# Editing a nanobody against a streptococcal PF11372 domain protein

The target was a PF11372 domain protein from Streptococcus.

Target sequence: METIDYTALIKLGYRQHTAKNIIRQAKCWLVENGYEFYLNKRCGVVPTYAVEKMIGIKIEGGSCNG

Starting nanobody, numbered sequentially along the chain: EVQLVESGGGLVKPGGSLRLSCAASGFTLSDNSNFWFRQAPGKEREFVSAIRDSGSTRYADSVKGRFTISRDNAKNSLYLQMNSLRAEDTAVYYCVTLIFDDDYWDGYWGQGTLVTVSS

Computed backbone of the complex, before any changes:
């Protein structure tokens, strides 16, 4: 399982503001699920599955379907 | 400059109700995601409830139907209405806000307010 940040989302074609908002929402969702770690400002990445939950699409290491 | 001050904790009998308040200063609550967490003696802190900037609310399974999170934007305050309290709800309750600033997101915590549910 991989982690992802907003720059990886930009490489997938999302605009910067959208990419940052997706990471923001993923962090909120993780905190709601008990992961306080994601309130730490030094954490710029989230688990890829949290982003997939937010956008409804699988992200499997970029362009490949697994 | 960012401050979160909880109040409203105390001793209450099982089945009773209590309303917690969290006054925020230095930022606007409604622009950010706001949370209640709690920590019982000898346990890890756990998520209780959230209200997002959109107004969307979420609850831990253990409190659904008994607790209600709300926000008063005019007073810049967050609330937790706790009904049908049980001994298991005894904990220090924390107001928490995830504030967005440029490329960084900071979590800010209040100092906590103690709720004791006991006969």
């Amino acid at each position: 399982m991989e982690t992802i940040d907003y720059t990886a989302l930009i490489k997938l074609g999302y605009r910067q503001h959208t990419a940052k908002n997706i990471i923001r929402q993923a962090k909120c969702w993780l905190v709601e699920n008990g992961y306080e770690f994601y309130l730490n400002k030094r954490c710029g990445v989230v688990p890829t599955y949290a982003v997939e939950k937010m956008i409804g699409i699988k992200i499997e290491g970029g362009s490949c379907n697994g | 400059e960012v401050q979160l001050v909880e109040s409203g904790g105390g001793l209450v009998k099982p089945g009773g109700s209590l309303r917690l308040s969290c006054a925020a200063s230095g930022f606007t609550l409604s622009d950010n995601s706001n949370f209640w967490f709690r920590q019982a003696p000898g346990k890890e802190r756990e998520f209780v409830s959230a209200i997002r900037d959109s107004g969307s609310t979420r609850y831990a399974d253990s409190v659904k139907g008994r607790f209600t999170i709300s926000r008063d934007n005019a007073k810049n305050s967050l609330y937790l209405q706790m009904n049908s309290l049980r001994a298991e709800d005894t904990a220090v309750y924390y107001c928490v806000t995830l504030i967005f600033d440029d490329d960084y997101w900071d979590g800010y915590w209040g100092q906590g307010t103690l709720v004791t549910v006991s006969s």

All structures here were computed, so every effect on binding is a prediction, not a measurement.

## Trp105→Tyr

The first mutant put tyrosine in place of the binder's CDR3 Trp105, whose partners were unknown because the starting nanobody could not be placed reliably. With Trp105→Tyr, predicted binding held about steady. The mutant's placement was uncertain too, and the parent sequence stayed.

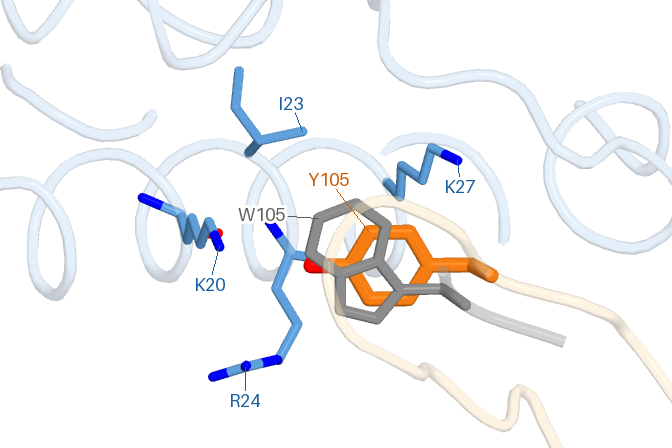
Trp105→Tyr, with the old side chain gray, the new one orange, and target Lys20, Ile23, Arg24 and Lys27 blue. These views use one predicted model apiece and draw its polar contacts as dashes; the text follows the consensus of the predictions, so the two can differ.

## Ala50→His

Ala50 in CDR2, likewise without assignable contacts, became histidine. What this produced in the model was essentially unaltered binding. There was still no dependable complex to interpret, and alanine remained.

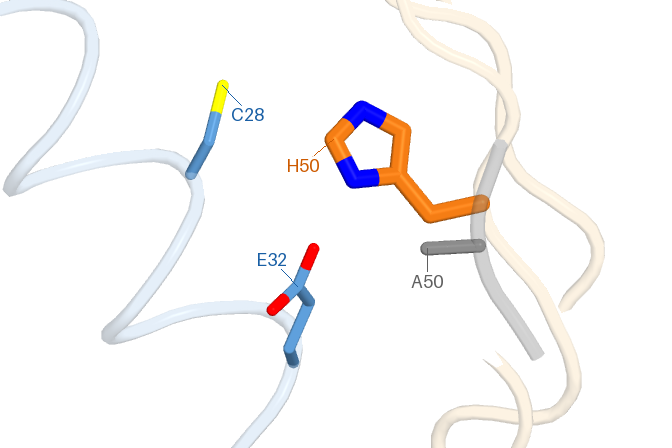
Ala50→His, with target Cys28 and Glu32.

## Asn32→Gln

In CDR1, Asn32, also with no known partners, was lengthened to glutamine. Compared with the parent sequence, the mutant gave roughly equivalent predicted binding. Its position on the target stayed unresolved, and the edit was dropped.

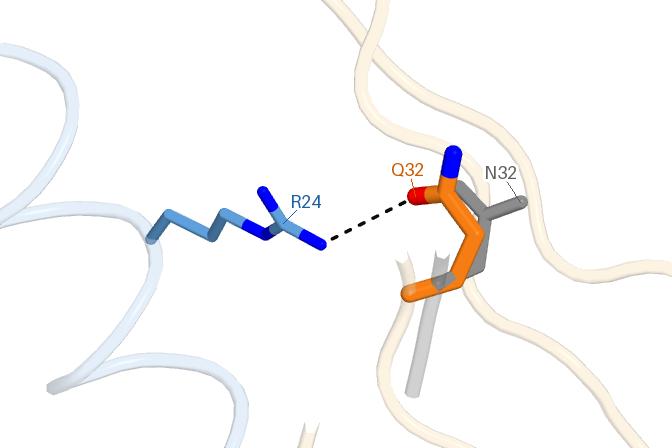
Asn32→Gln, with target Arg24.

## Asp106→Glu

Asp106 in CDR3, its contacts undefined, became glutamate. For this edit, the model expected binding to hold. A longer side chain with the same charge did not settle the docking, and aspartate stayed.

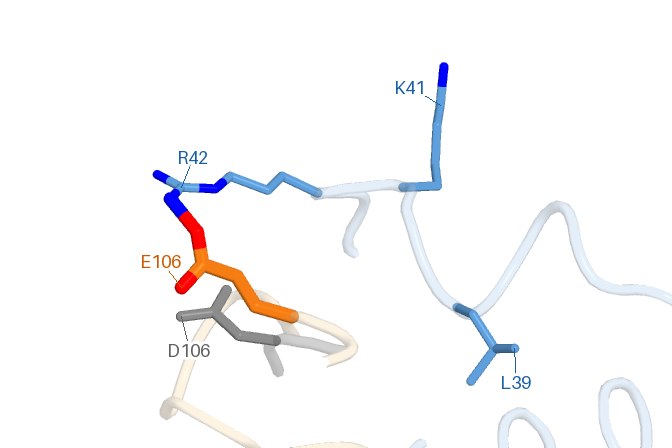
Asp106→Glu, with target Leu39, Lys41 and Arg42.

## Asp106→Ile

The same aspartate was next changed to isoleucine. In this model, Asp106→Ile appeared to leave the nanobody better at binding the target. A credible complex emerged, with Ile106 against target Arg42. Arginine has a hydrocarbon stem as well as a charged tip, which may explain why a nonpolar neighbor suited it. This mutant became the parent sequence.

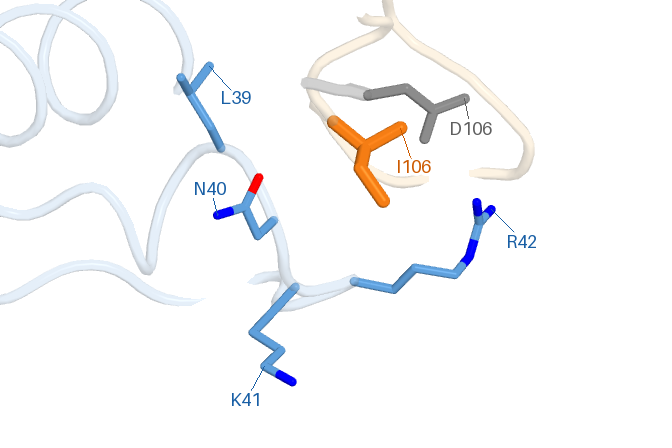
Asp106→Ile, with target Leu39, Asn40, Lys41 and Arg42.

## Arg52→Ser

Serine replaced CDR2 Arg52, which had hydrogen-bonded to target Gln25 and formed a salt bridge with target Glu32. With Arg52→Ser, predicted binding weakened sharply. The nanobody no longer docked convincingly, probably because serine had neither the reach nor the charge to hold that helix. Arginine was retained.

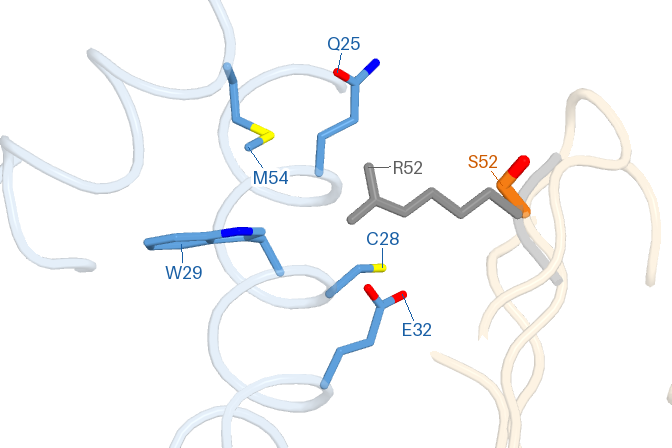
Arg52→Ser, with target Gln25, Cys28, Trp29 and Glu32.

## Asp101→Glu

Asp101 in CDR3, which held target Arg42 through a salt bridge and a backbone hydrogen bond, became glutamate. What the edit produced was weaker predicted binding, and it was discarded. No trustworthy placement remained. Since the charge was conserved, the extra methylene may have upset the local geometry.

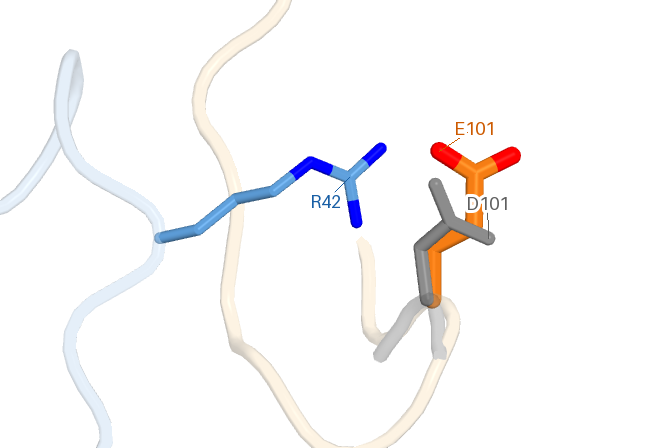
Asp101→Glu, with target Arg42.

## Leu98→Val

Leu98 in CDR3, resting against target Leu39, was shortened to valine. Relative to the parent sequence, this gave much looser modelled binding, so leucine stayed. The complex became uncertain, perhaps because valine could not reach far enough to fill the hydrophobic space.

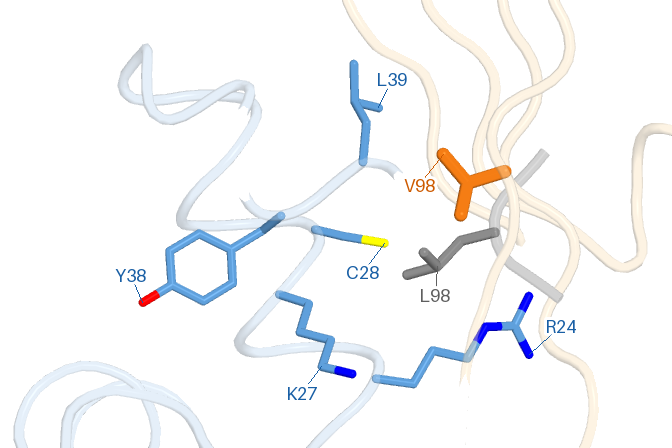
Leu98→Val, with target Arg24, Lys27, Cys28, Tyr38 and Leu39.

## Trp105→Glu

Glutamate replaced Trp105, which now lay along target Lys20, Ile23, Arg24 and Lys27. Its ring hydrogen-bonded to the Lys20 backbone, and its own backbone to Lys27. For Trp105→Glu, the model expected binding to fall.

Glu105 still touched Arg24 and Lys27 and made a salt bridge with the latter, while binder Asp103 gained one with Lys20. However, binder Asp101 and Asp102 lost their bonds to target Arg42. The new charge pairs apparently could not replace those bonds and the broad indole surface, and tryptophan was kept.

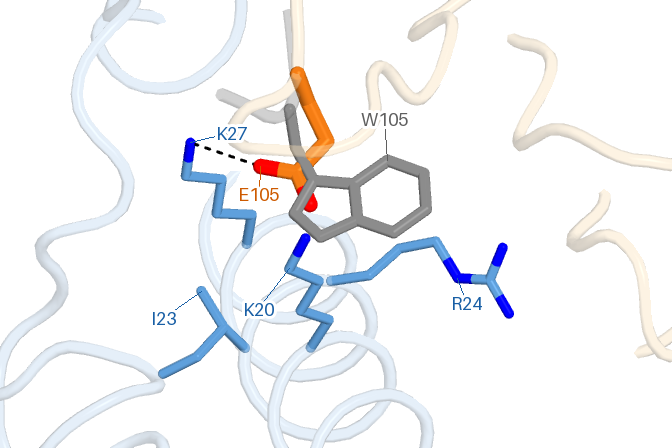
Trp105→Glu, with target Lys20, Ile23, Arg24 and Lys27.

## Ile106→Thr

Ile106, which leaned on target Arg42, became threonine. In this model, the nanobody appeared to bind better. Thr106 lay against target Lys41 instead, while binder Phe35 and Val96 lost contact with target Leu39, and Arg52 lost its hydrogen bond to target Gln25. These contacts did not explain the gain, though a smaller, more polar branched residue may have suited the loop. The edit was carried forward.

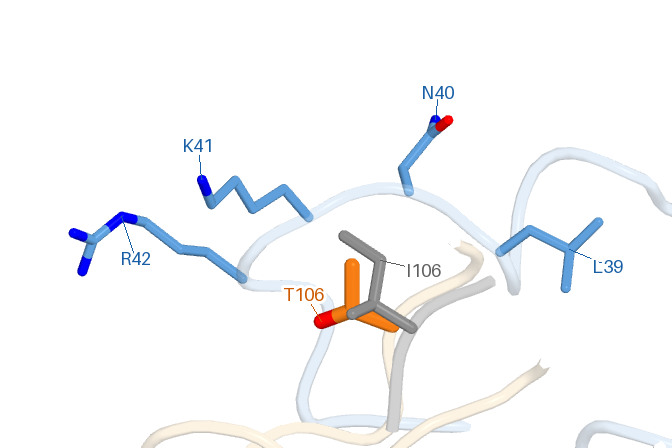
Ile106→Thr, with target Leu39, Asn40, Lys41 and Arg42.

## Phe100→Trp

Phe100 in CDR3, in contact with target Lys20, was enlarged to tryptophan. With Phe100→Trp, predicted binding improved greatly. Trp100 kept Lys20 and also reached target Tyr6, so the larger ring probably helped by spanning both. This mutant became the parent sequence.

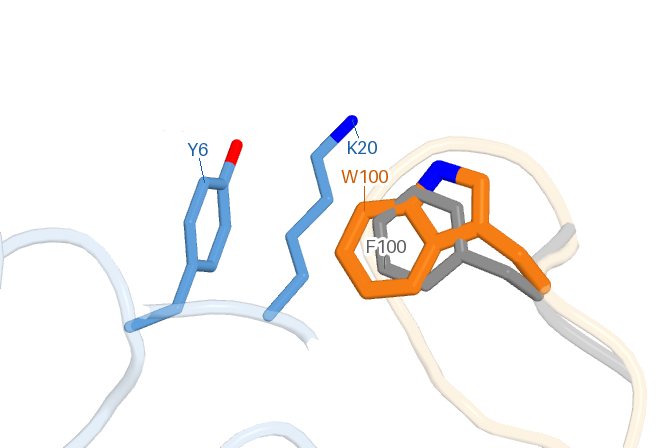
Phe100→Trp, with target Tyr6 and Lys20.

## Arg58→Asn

Asparagine replaced CDR2 Arg58, which lay against target Glu32 and formed a salt bridge with it. What this produced was practically unchanged predicted binding. Asn58 preserved the packing and offered a hydrogen bond instead, suggesting that charge was dispensable here. The parent sequence kept arginine.

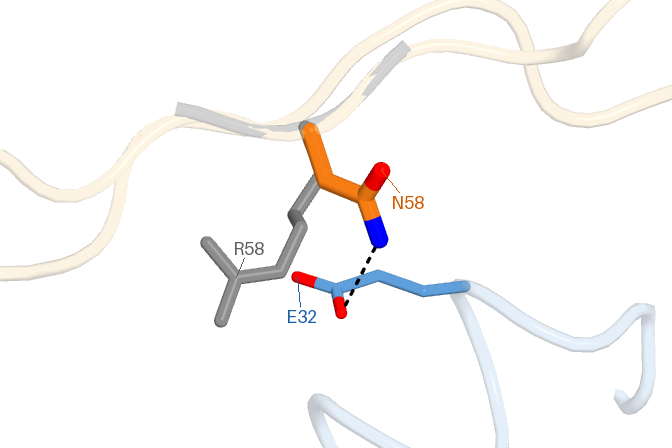
Arg58→Asn, with target Glu32.

## Thr106→Tyr

Thr106, nestled against target Lys41, became tyrosine. Compared with the parent sequence, the mutant showed far looser computed binding and was set aside. Tyr106 only grazed target Leu39, although binder Arg45 gained packing against target Glu36. The ring was probably too bulky to sit where threonine had.

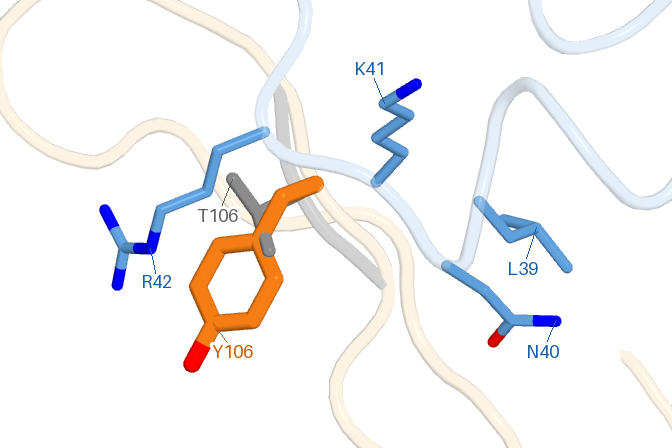
Thr106→Tyr, with target Leu39, Asn40, Lys41 and Arg42.

## Leu98→Lys

Lysine replaced Leu98, which by now made only glancing contact with target Arg24, Lys27, Cys28, Tyr38 and Leu39. For Leu98→Lys, the model expected binding to fall steeply. The docking became unreliable, plausibly because a positive charge had entered a partly hydrophobic site already flanked by basic residues. Leucine remained.

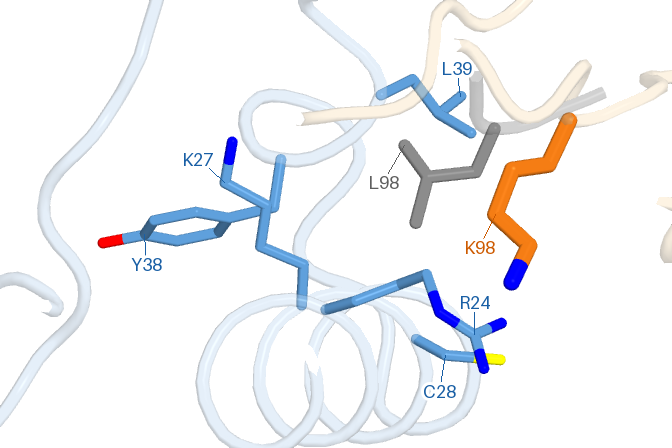
Leu98→Lys, with target Arg24, Lys27, Cys28, Tyr38 and Leu39.

## Arg52→Ile

Arg52, still paired with target Glu32, became isoleucine. In this model, the edit appeared to leave the nanobody worse at binding, and it was not kept. Ile52 merely brushed target Cys28, and binder Ala50 lost contact with Glu32. As with serine, removing the salt bridge was the likely cost.

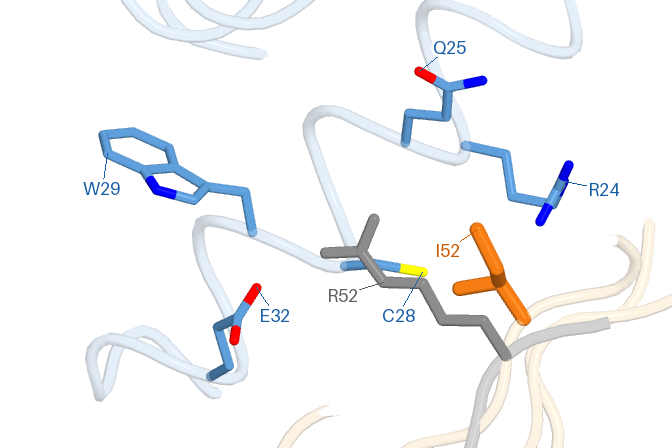
Arg52→Ile, with target Arg24, Gln25, Cys28, Trp29 and Glu32.

## Trp105→Gln

Glutamine replaced Trp105, still stretched along the target helix from Lys20 to Lys27 and hydrogen-bonded at both ends. With Trp105→Gln, predicted binding weakened greatly, and the parent sequence stood.

Gln105 touched Lys27 and hydrogen-bonded to it and to the backbones of target Tyr38 and Lys41. Binder Val96 and Leu98 gained packing against target Leu39, but Trp100 traded target Tyr6 for Arg24, Phe35 left target Cys28, and Asp53 lost its salt bridge to Arg24. Such widespread shifts suggested that the indole had helped position the whole interface.

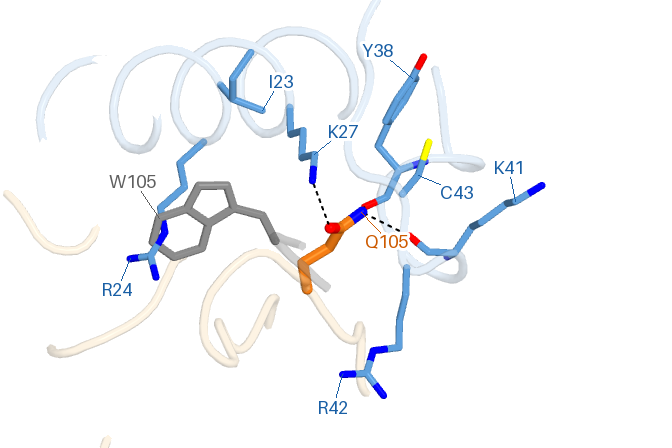
Trp105→Gln, with target Ile23, Arg24, Lys27, Tyr38 and Lys41.

## Tyr104→Asp

Tyr104 in CDR3, which covered target loop residues Arg42, Cys43 and Gly44, became aspartate. What the model returned was weaker binding. Asp104 formed a salt bridge with target Lys27, touched Gly44 and hydrogen-bonded to its backbone. Binder Val96 and Leu98 gained packing against target Leu39, while Trp105 lost its packing against Lys27. Aromatic coverage of the loop seemed worth more than the new polar bonds, and tyrosine stayed.

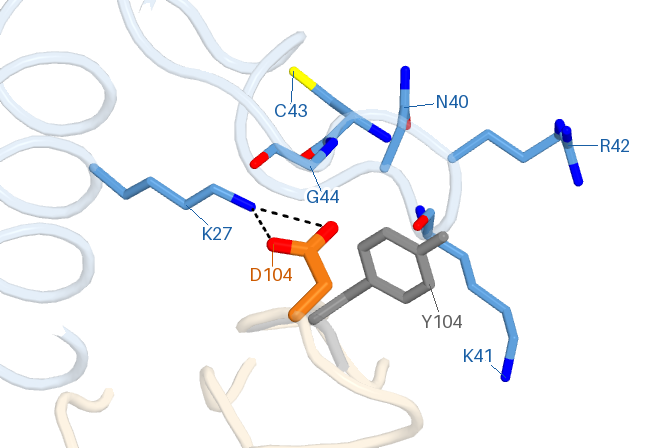
Tyr104→Asp, with target Lys27, Arg42, Cys43 and Gly44.

## Trp100→Met

Methionine replaced Trp100, which spanned target Tyr6 and Lys20. Against the parent sequence, this gave looser predicted binding and was not adopted. Met100 retained only Lys20, although binder Asp103 gained a salt bridge to that lysine and binder Arg45 settled against target Glu36. Like phenylalanine, methionine missed Tyr6, which probably accounted for the difference.

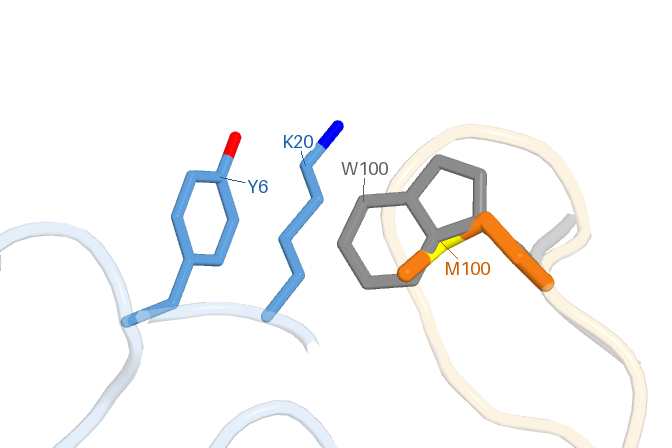
Trp100→Met, with target Tyr6 and Lys20.

## Phe100→Trp/Asp106→Thr

The best design overall carried Phe100→Trp/Asp106→Thr, the threonine having arrived by way of isoleucine. It was predicted to bind far better than the starting nanobody, with a confidently modelled interface.

Final sequence: EVQLVESGGGLVKPGGSLRLSCAASGFTLSDNSNFWFRQAPGKEREFVSAIRDSGSTRYADSVKGRFTISRDNAKNSLYLQMNSLRAEDTAVYYCVTLIWDDDYWTGYWGQGTLVTVSS

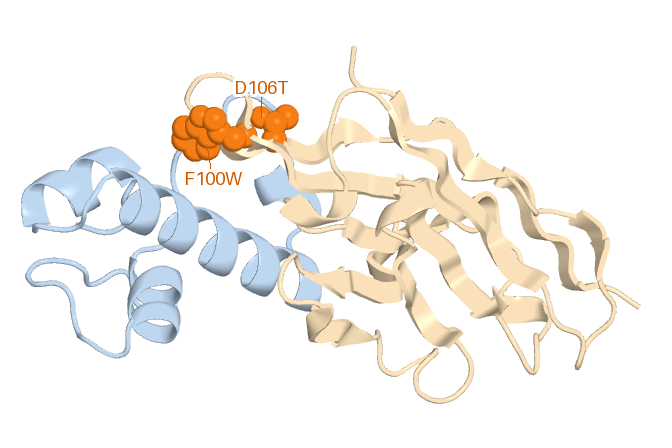
The whole final complex, with the target pale blue, the binder pale orange, and the Phe100→Trp/Asp106→Thr side chains as orange spheres.

## What this target wanted from a binder

The predictions favored large aromatics in CDR3: Trp100 across target Tyr6 and Lys20, Tyr104 over the Arg42–Gly44 loop, and Trp105 along the Lys20–Lys27 stretch of helix. They also favored leucine at binder position 98, the short acid at 101, and a compact, uncharged, branched residue at 106, where threonine did best.

In CDR2, they favored Arg52 paired with target Glu32, whereas position 58 tolerated a neutral hydrogen-bonding residue. In the final model, binder Phe35, Phe37, Phe47 and Trp109 also covered the helical surface between target Cys28 and Leu39, and binder Arg45 and Asp53 paired with target Glu36 and Arg24, respectively, though none of these positions was tested.

The predictions argued against an acid or a bulky ring at 106, a shorter or positively charged residue at 98, and giving up Arg52. Basic as the surface facing CDR3 was, they also disfavored trading the aromatics at 104 and 105 for acids, even when new salt bridges formed.